Reading an antibody interface with a putative endonuclease

The target is a putative endonuclease from Rhodobacterales, and the sequence shown may be one domain of it. The binding site centers on a helix and the loops near it, and the binder is an antibody Fv.

Target sequence: MSTEILPPALDARRQTGRASYEDGVAAEDGVARHYEGLGARVVARRWRGPGGEIDLVCVQGVDIVFVEVKKAETHDEAAMRLSGTQLARICASAEAWLADHDSGLACARVDLALVDGAGRIAVIENVSLV

Starting design: VH: EVQLVQSGAEVKKPGASVKVSCKASGYTYPTYIMHWVRQAPGQGLEWIGYIIVRLGYTTYARKFQGRVTMTADTSTSTVYMELSSLRSEDTAVYYCARLPNYEGEGSSYWGQGTLVTVSS VL: DVQVTQSPSSLSASVGDRVTITCRSSQSPVYDDGYNSFSWYLHKPGKAPQLLIYEVSNRASGVPDRFSGSGSGTDFTLTISSLQPEDFATYYCQQEYDDIYTFGQGTKVEIK

Backbone model:
């Protein structure tokens, strides 16, 4: 089955540093809307825990979903941007969030949201195998 | 407090394998990284790789890719490093370690070290 | 592979001297969120390494004020303001970026 055909990225408009930050915020906004469209409520953004920053925290039914957002030209390239050390940091902060906000009855997972150059979103659920 | 206790010294022939254990206790979070680092006589510290305990994810330094395997047994809180196809230059003290990875994490924890001697 | 070059490789000093050790990395260890793993360790024969400095400039618990770290980009410095008898050891810098942990070659600080 062939992959989706995506428009080319407009790289001529990007600027170092500031553009990268603004692209990250736009990608997170798109991912937040994606989860809201699935019936989730975004309850925190850029939440800083002991392991570092979690991009989004969502509640979906009885689940708490911690979302890491990665952007690249393709979903495959975006998926390669999550390192094991970053995953461990995200898991540590997620554990702290749960300790602060839920005494242990919610189901929890970590998802990787992939944003390509056209803003299309793909999700790999449960990357921590929690 | 985190404590790391390693298995005892090993003497091996070239071409053999060695499996060193590291038993851990005193955690604050169930998910953490366990590193392996060695020091050969007269040499500096050399990172071998790590395992994310509970997840089973591993990463190895390129030099050791294909010769090292790290595993964890969560029921005994023990991590293992197996190094195969040993050569004399693999003679070293091998440490398991928890190194800083989290913002504000200002501590490291090291096992006592395991001497592995490879001699013909 | 990332290379971290530490200098000097050894030095001789007297108690009370100010000692400066530098590391230069071929790759900045700074992540997009500003996290910088750059660290310094002390190692004595027969003992496990001991963390001195984490996140560039923060002293680990129990580390005396005479130890300080600084740096940015690819250049990092450990300073011992007044060397003490217990400070004669080998010092290593270390960074992590993209899952690869890299130690410098070490600096042996010897008593003169």
């Amino acid at each position: 089955m062939s992959t989706e055909i995506l428009p080319p990225a407009l790289d001529a408009r990007r600027q170092t540093g500031r553009a990268s930050y603004e692209d990250g915020v736009a990608a997170e906004d798109g991912v937040a809307r994606h989860y809201e469209g699935l019936g989730a409520r975004v309850v925190a953004r850029r939440w800083r825990g002991p392991g570092g920053e979690i991009d989004l925290v969502c509640v979906q039914g009885v689940d708490i979903v911690f979302v890491e957002v990665k952007k690249a030209e393709t979903h495959d390239e975006a998926a390669m941007r999550l390192s094991g050390t970053q995953l461990a940091r995200i898991c540590a902060s997620a554990e702290a969030w749960l300790a602060d906000h839920d005494s242990g009855l919610a189901c929890a997972r970590v998802d990787l949201a992939l944003v390509d150059g056209a803003g299309r979103i793909a999700v790999i659920e449960n990357v921590s195998l929690v | 407090e985190v404590q790391l206790v390693q298995s005892g010294a090993e003497v091996k022939k070239p071409g053999a394998s060695v499996k060193v254990s590291c038993k851990a206790s005193g955690y604050t979070y169930p998910t953490y990284i366990m590193h392996w680092v060695r020091q050969a006589p007269g040499q500096g510290l050399e990172w071998i790789g790590y395992i994310i305990v509970r997840l089973g994810y591993t990463t190895y330094a390129r030099k050791f890719q294909g010769r090292v395997t790290m595993t964890a047994d969560t029921s005994t809180s023990t991590v293992y490093m197996e190094l195969s196809s040993l050569r004399s230059e693999d003679t070293a003290v091998y440490y398991c370690a928890r190194l800083p990875n989290y913002e504000g994490e200002g501590s490291s924890y090291w096992g006592q070290g395991t001497l592995v001697t490879v001699s013909s | 592979d990332v290379q971290v070059t530490q200098s000097p490789s050894s030095l001789s000093a007297s108690v009370g001297d100010r000692v400066t050790i530098t590391c230069r990395s071929s790759q900045s260890p700074v992540y997009d969120d500003g996290y910088n793993s750059f660290s310094w360790y002390l190692h004595k024969p027969g003992k496990a390494p001991q963390l001195l400095i984490y996140e560039v400039s923060n002293r680990a618990s129990g580390v005396p004020d005479r130890f300080s770290g600084s740096g940015s980009g690819t250049d990092f410095t450990l300073t011992i303001s007044s060397l003490q008898p217990e400070d004669f050891a080998t010092y290593y810098c270390q960074q992590e970026y993209d899952d690869i942990y890299t130690f410098g070659q070490g600096t042996k600080v010897e008593i003169k």

All structures here, and the direction of every change in binding, come from computation and have not been checked by measurement. Residues are numbered sequentially along each chain, without an antibody numbering scheme. Each variant is made from, and compared with, the working design, meaning the best one so far.

Q: What does light-chain E96N, in CDR-L3, do?

A: It is predicted to be tolerated, and the working design stays unchanged. The glutamate hydrogen-bonds to target T85 and forms a salt bridge with target R89, whereas the shorter, neutral asparagine only grazes T85. Heavy-chain N101 also loses its hydrogen bond to R89. New salt bridges, from light-chain D33 to target R89 and from heavy-chain R54 to target E95, may offset these losses.

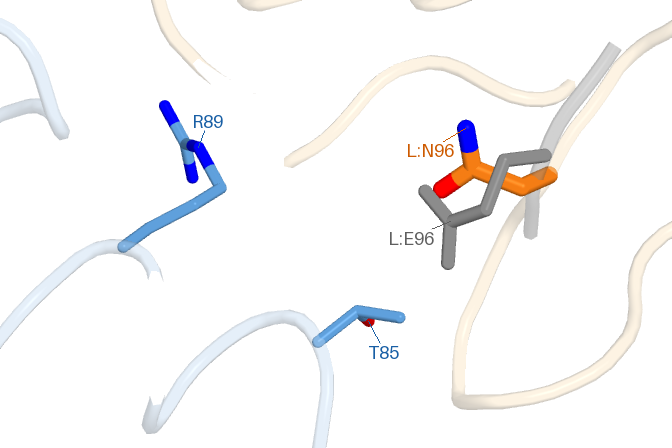
Light-chain E96N with target T85 and R89, showing the old side chain in gray, the new one in orange and target residues in blue. Dashes in these pictures mark polar contacts in a single prediction; the text goes by what most predictions agree on, which may be fewer bonds.

Q: How does heavy-chain E103P, in CDR-H3, fare?

A: Predicted binding is far stronger, and this variant becomes the working design. The glutamate has a salt bridge with target R48 and a backbone hydrogen bond with target P50. Proline gives up both and rests against target G51 and G52. Elsewhere, light-chain Y31 gains a hydrogen bond to target S83, and light-chain D99 loses one to target T85. Glycines leave the target's backbone exposed, and a compact ring that also stiffens CDR-H3 plausibly suits that surface.

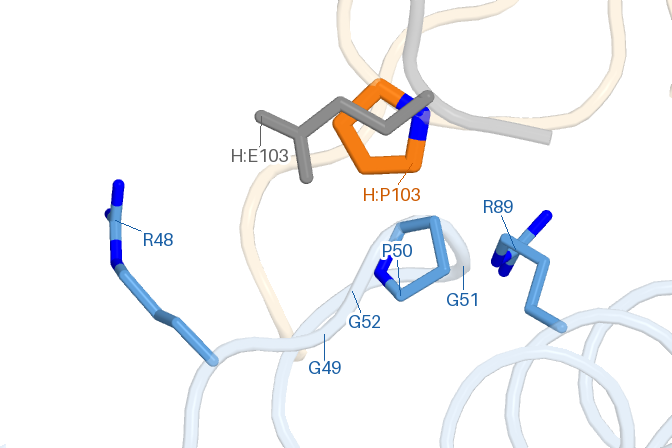
Heavy-chain E103P with target R48, P50, G51 and G52.

Q: What follows from heavy-chain R54G, in CDR-H2?

A: The variant ranks about the same and is not kept. Neither arginine nor glycine makes a lasting contact with the target here, which probably explains why removing so large a side chain matters little. The neighboring heavy-chain L55 picks up a contact with target C91.

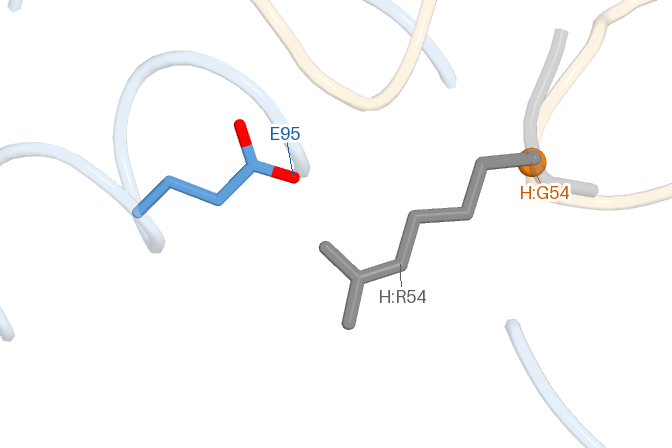
Heavy-chain R54G with target E95.

Q: How does light-chain D99I, in CDR-L3, compare?

A: It is predicted to be severely damaging, so aspartate stays. The aspartate lies against target S83 and hydrogen-bonds to the backbone of target G84 and T85, at the start of the helix. A carboxylate suits the exposed backbone NH groups typical of a helix's first turn, and an isoleucine side chain cannot accept such bonds. This is a likely cause, but the variant cannot be placed reliably on the target, so its own contacts are unknown.

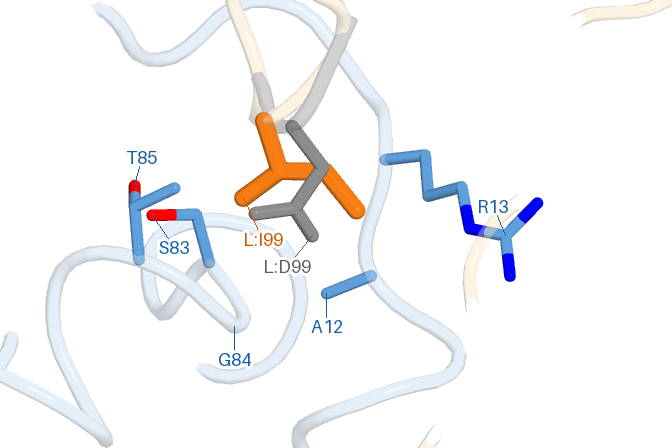
Light-chain D99I, laid onto the earlier design's pose, with target S83, G84 and T85.

Q: What happens with heavy-chain L55F, in CDR-H2?

A: Predicted binding is essentially unchanged, and leucine is retained. Leucine touches target L87 and S128, while phenylalanine touches target C91 and S128. Target E95 loses a hydrogen bond with heavy-chain T31 and gains a salt bridge with heavy-chain R54. This patch seems to accept either hydrophobic side chain.

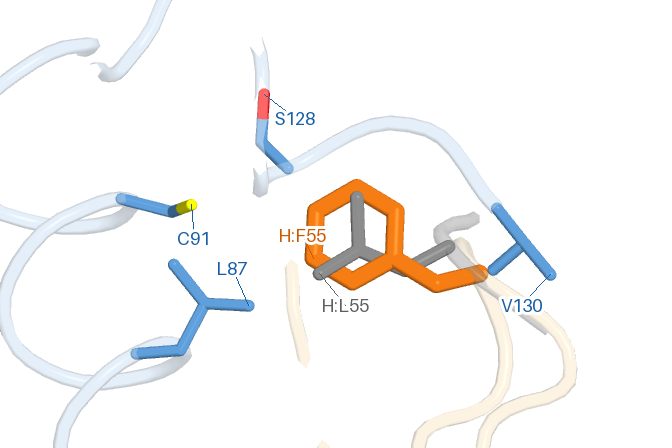
Heavy-chain L55F with target L87, C91, S128 and V130.

Q: What is the effect of light-chain D98E, in CDR-L3?

A: It is predicted to be neutral and is not carried forward. Aspartate only brushes target A12 and S83, and glutamate brushes S83 alone. A salt bridge appears between heavy-chain R54 and target E95 without evident benefit. Lengthening a peripheral side chain while keeping its charge probably disturbs little.

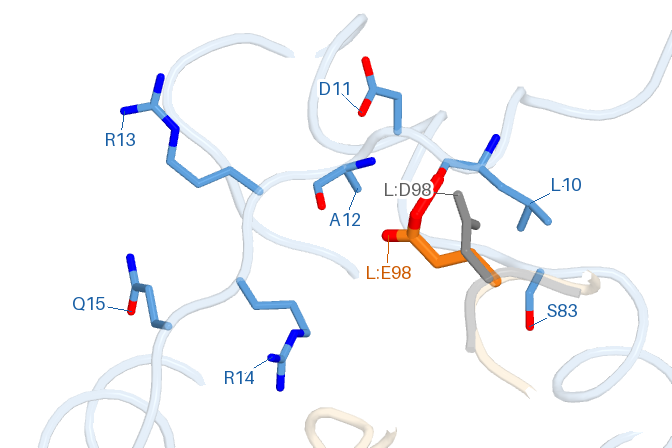
Light-chain D98E with target L10 through Q15 and S83.

Q: Where does heavy-chain Y102L, in CDR-H3, rank?

A: It ranks better and becomes the working design. Tyrosine contacts target G51, R89 and A92. Leucine keeps the helix contacts with R89 and A92 but leaves G51, and heavy-chain P103 loses touch with target G52. The contacts alone do not explain the gain, though a smaller aliphatic side chain may fit more easily against alanine and the nonpolar stem of arginine.

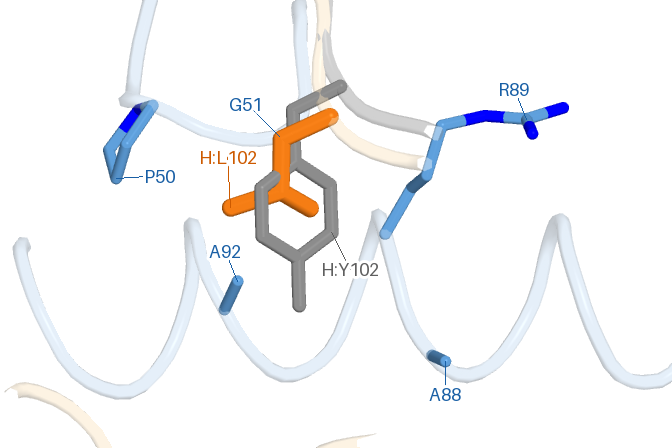
Heavy-chain Y102L with target G51, A88, R89 and A92.

Q: What does light-chain D33F, in CDR-L1, do?

A: It is expected to reduce affinity and is set aside. Aspartate makes only glancing contact with target R89, and phenylalanine merely skims target Y21 and R89. Nearby, light-chain Y31 loses its hydrogen bonds to target S83 and T85 and its contact with target Q86. Hydrogen bonds do form from the heavy-chain N101 backbone to R89 and from light-chain D99 to T85. The cost may come from unsettling CDR-L1 and removing a negative charge near an arginine.

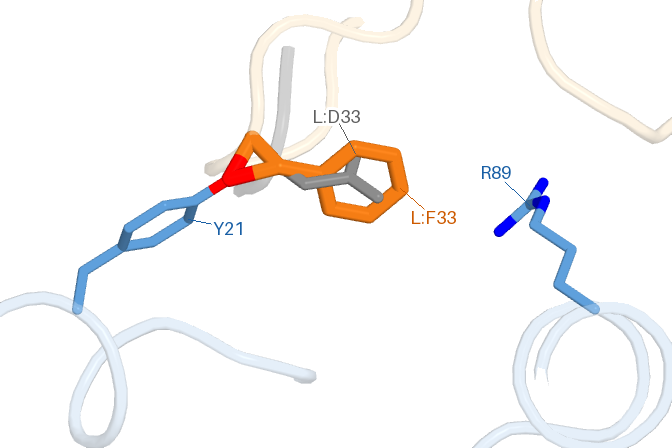
Light-chain D33F, with the old binder laid onto the new pose, beside target Y21 and R89.

Q: How does heavy-chain P103V, in CDR-H3, fare?

A: It is inferior by the score, so proline remains. Proline's contact with target G51 gives way to a backbone hydrogen bond between valine and target P50, like the one glutamate makes. Valine is also small and nonpolar, which suggests that proline's ring shape or backbone restraint is what counts.

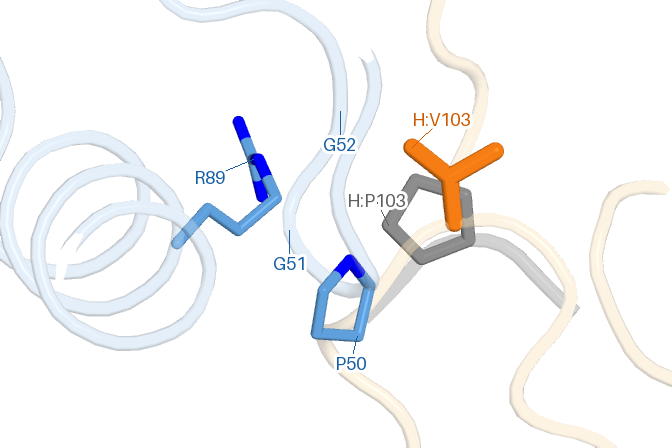
Heavy-chain P103V with target P50, G51, G52 and R89.

Q: What happens with heavy-chain N101P, in CDR-H3?

A: Predicted binding is far weaker, and the mutation is dropped. Asparagine hydrogen-bonds to the backbone of target T85 and to target R89, against which it also rests. Proline has no side-chain amide and scarcely reaches R89. Light-chain Y31 also loses its hold on target S83, T85 and Q86. The missing polar bonds probably matter, and proline may also bend the loop unfavorably at this position.

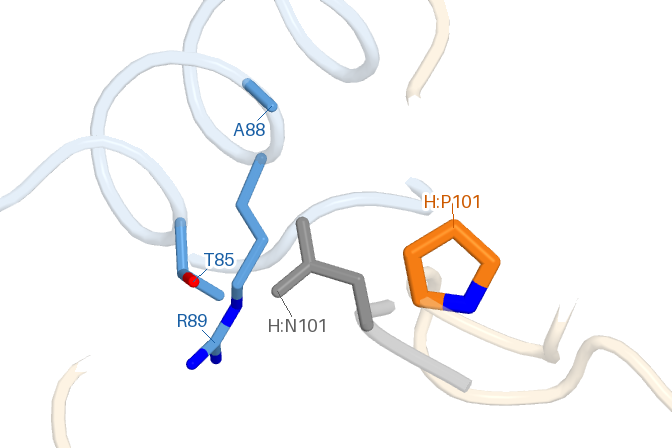
Heavy-chain N101P with target T85, A88 and R89.

Q: How does heavy-chain Y29E, in CDR-H1, compare?

A: It ranks worse, so tyrosine stays. The tyrosine lies against target P50 and E95, while glutamate finds no stable partner. Contacts also disappear between heavy-chain L55 and target S128 and between light-chain D99 and target G84. Likely reasons are the loss of the ring's broad surface and repulsion from the acidic E95.

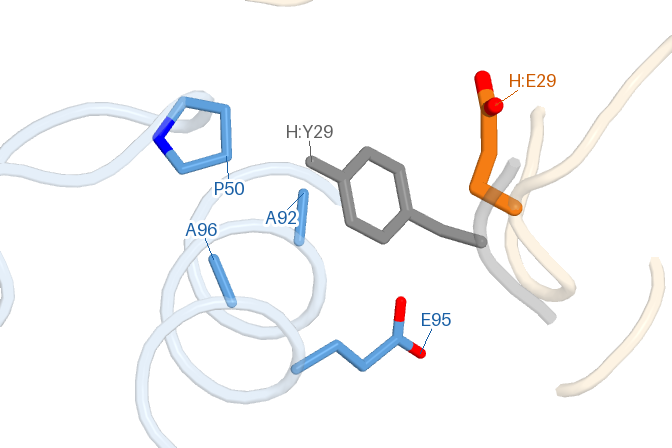
Heavy-chain Y29E with target P50, A92, E95 and A96.

Q: What is the effect of heavy-chain P103T, in CDR-H3?

A: It is predicted to be damaging and is not adopted. Threonine trades the contact with target G51 for a backbone hydrogen bond with target P50. Glutamate, valine and threonine all make that bond and all rank below proline, so geometry appears to matter more than polarity here.

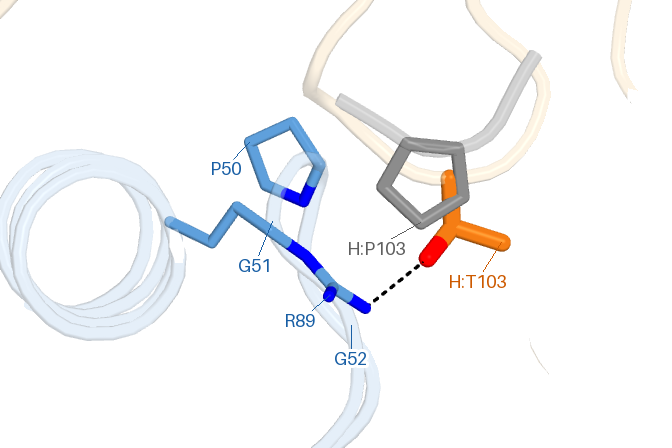
Heavy-chain P103T with target P50, G51, G52 and R89.

Q: What follows from light-chain Y31S, in CDR-L1?

A: It is expected to enhance affinity and joins the working design. Tyrosine hydrogen-bonds to target S83 and T85 and leans on S83 and Q86. Serine instead hydrogen-bonds to target R89, and light-chain D33 now lies against Q86. Some packing is lost, between heavy-chain N101 and R89 and between light-chain D99 and target G84. The small hydroxyl side chain may let CDR-L1 settle closer to the helix.

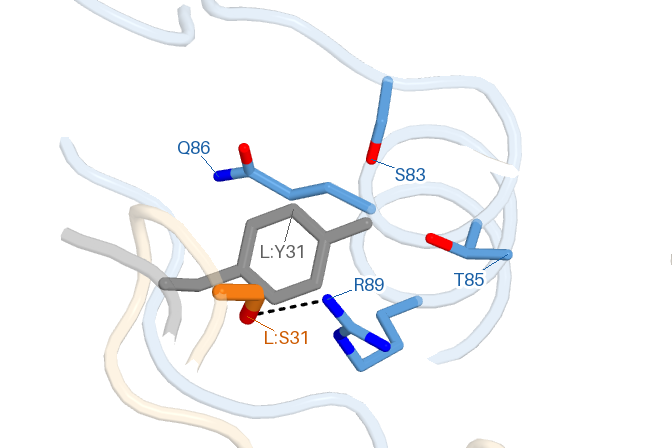
Light-chain Y31S with target S83, T85, Q86 and R89.

Q: Where does light-chain D33L, in CDR-L1, rank?

A: It ranks far worse, and aspartate is kept. In the working design, the aspartate contacts target Q86 and forms a salt bridge with target R89. Leucine holds neither, and the binder shifts on the target. Hydrogen bonds from light-chain S31 to R89 and from light-chain E96 to target T85 vanish, and new packing at target G84, R89 and A96 does not compensate. Both hydrophobic replacements tried here rank below aspartate, suggesting that its charge matters.

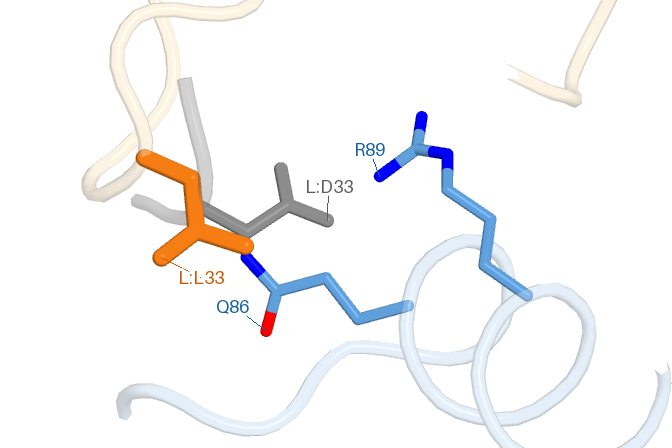
Light-chain D33L with target Q86 and R89.

Q: What does heavy-chain R54G, in CDR-H2, do in the present working design?

A: It is again predicted to be tolerated, without a gain, and is not kept. Arginine only grazes target L129 and V130, and glycine makes no persistent contact. The side chain appears dispensable in both backgrounds.

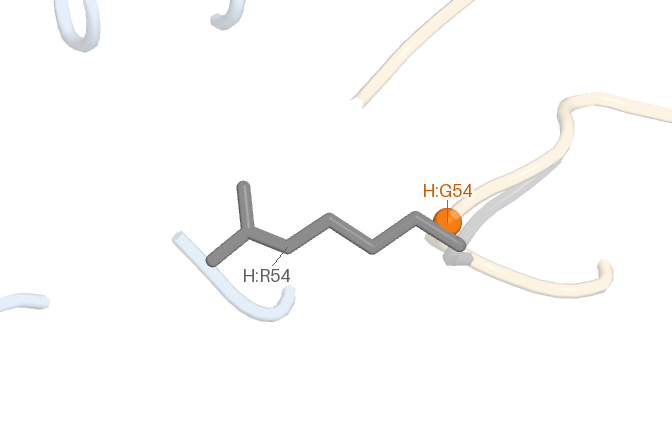
Heavy-chain R54G, with the old binder laid onto the new pose and no target residue close enough to draw.

The best design overall carries heavy-chain Y102L + E103P and light-chain Y31S. It ranks far better than the start, and its interface is predicted with confidence.

Final design: VH: EVQLVQSGAEVKKPGASVKVSCKASGYTYPTYIMHWVRQAPGQGLEWIGYIIVRLGYTTYARKFQGRVTMTADTSTSTVYMELSSLRSEDTAVYYCARLPNLPGEGSSYWGQGTLVTVSS VL: DVQVTQSPSSLSASVGDRVTITCRSSQSPVSDDGYNSFSWYLHKPGKAPQLLIYEVSNRASGVPDRFSGSGSGTDFTLTISSLQPEDFATYYCQQEYDDIYTFGQGTKVEIK

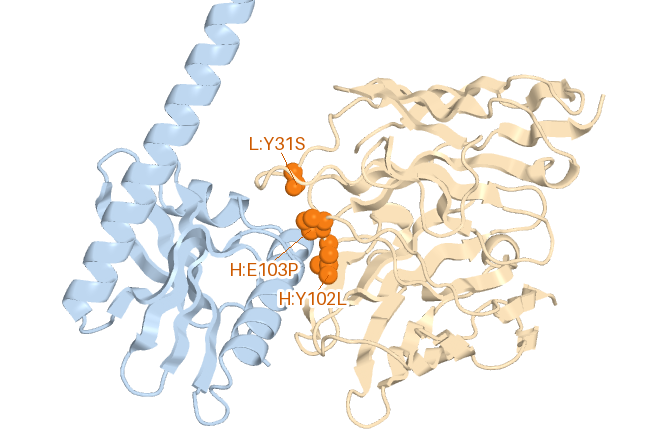
The whole final complex, with the target in pale blue, the binder in pale orange and side chains that differ from the start as orange spheres.

For this target, the predictions favor a polar grip on the first turns of the helix. Light-chain D99 offers a carboxylate to the backbone of target G84 and T85, and heavy-chain N101 links target T85 and R89. A small hydroxyl side chain at light-chain 31 and an acid at light-chain 33 also engage R89. Light-chain D32 adds modelled salt bridges with target K70 and R81, though no variant tests them.

Farther along the helix and at the glycine-rich loop, the predictions favor close fit: tyrosine at heavy-chain 29, leucine at heavy-chain 102 and proline at heavy-chain 103. Heavy-chain 54 and 55 and light-chain 96 and 98 accept the replacements tried. The predictions disfavor hydrophobic side chains at light-chain 33 or 99, proline at heavy-chain 101, glutamate at heavy-chain 29, and giving up the proline at heavy-chain 103, even in exchange for a hydrogen bond or a salt bridge.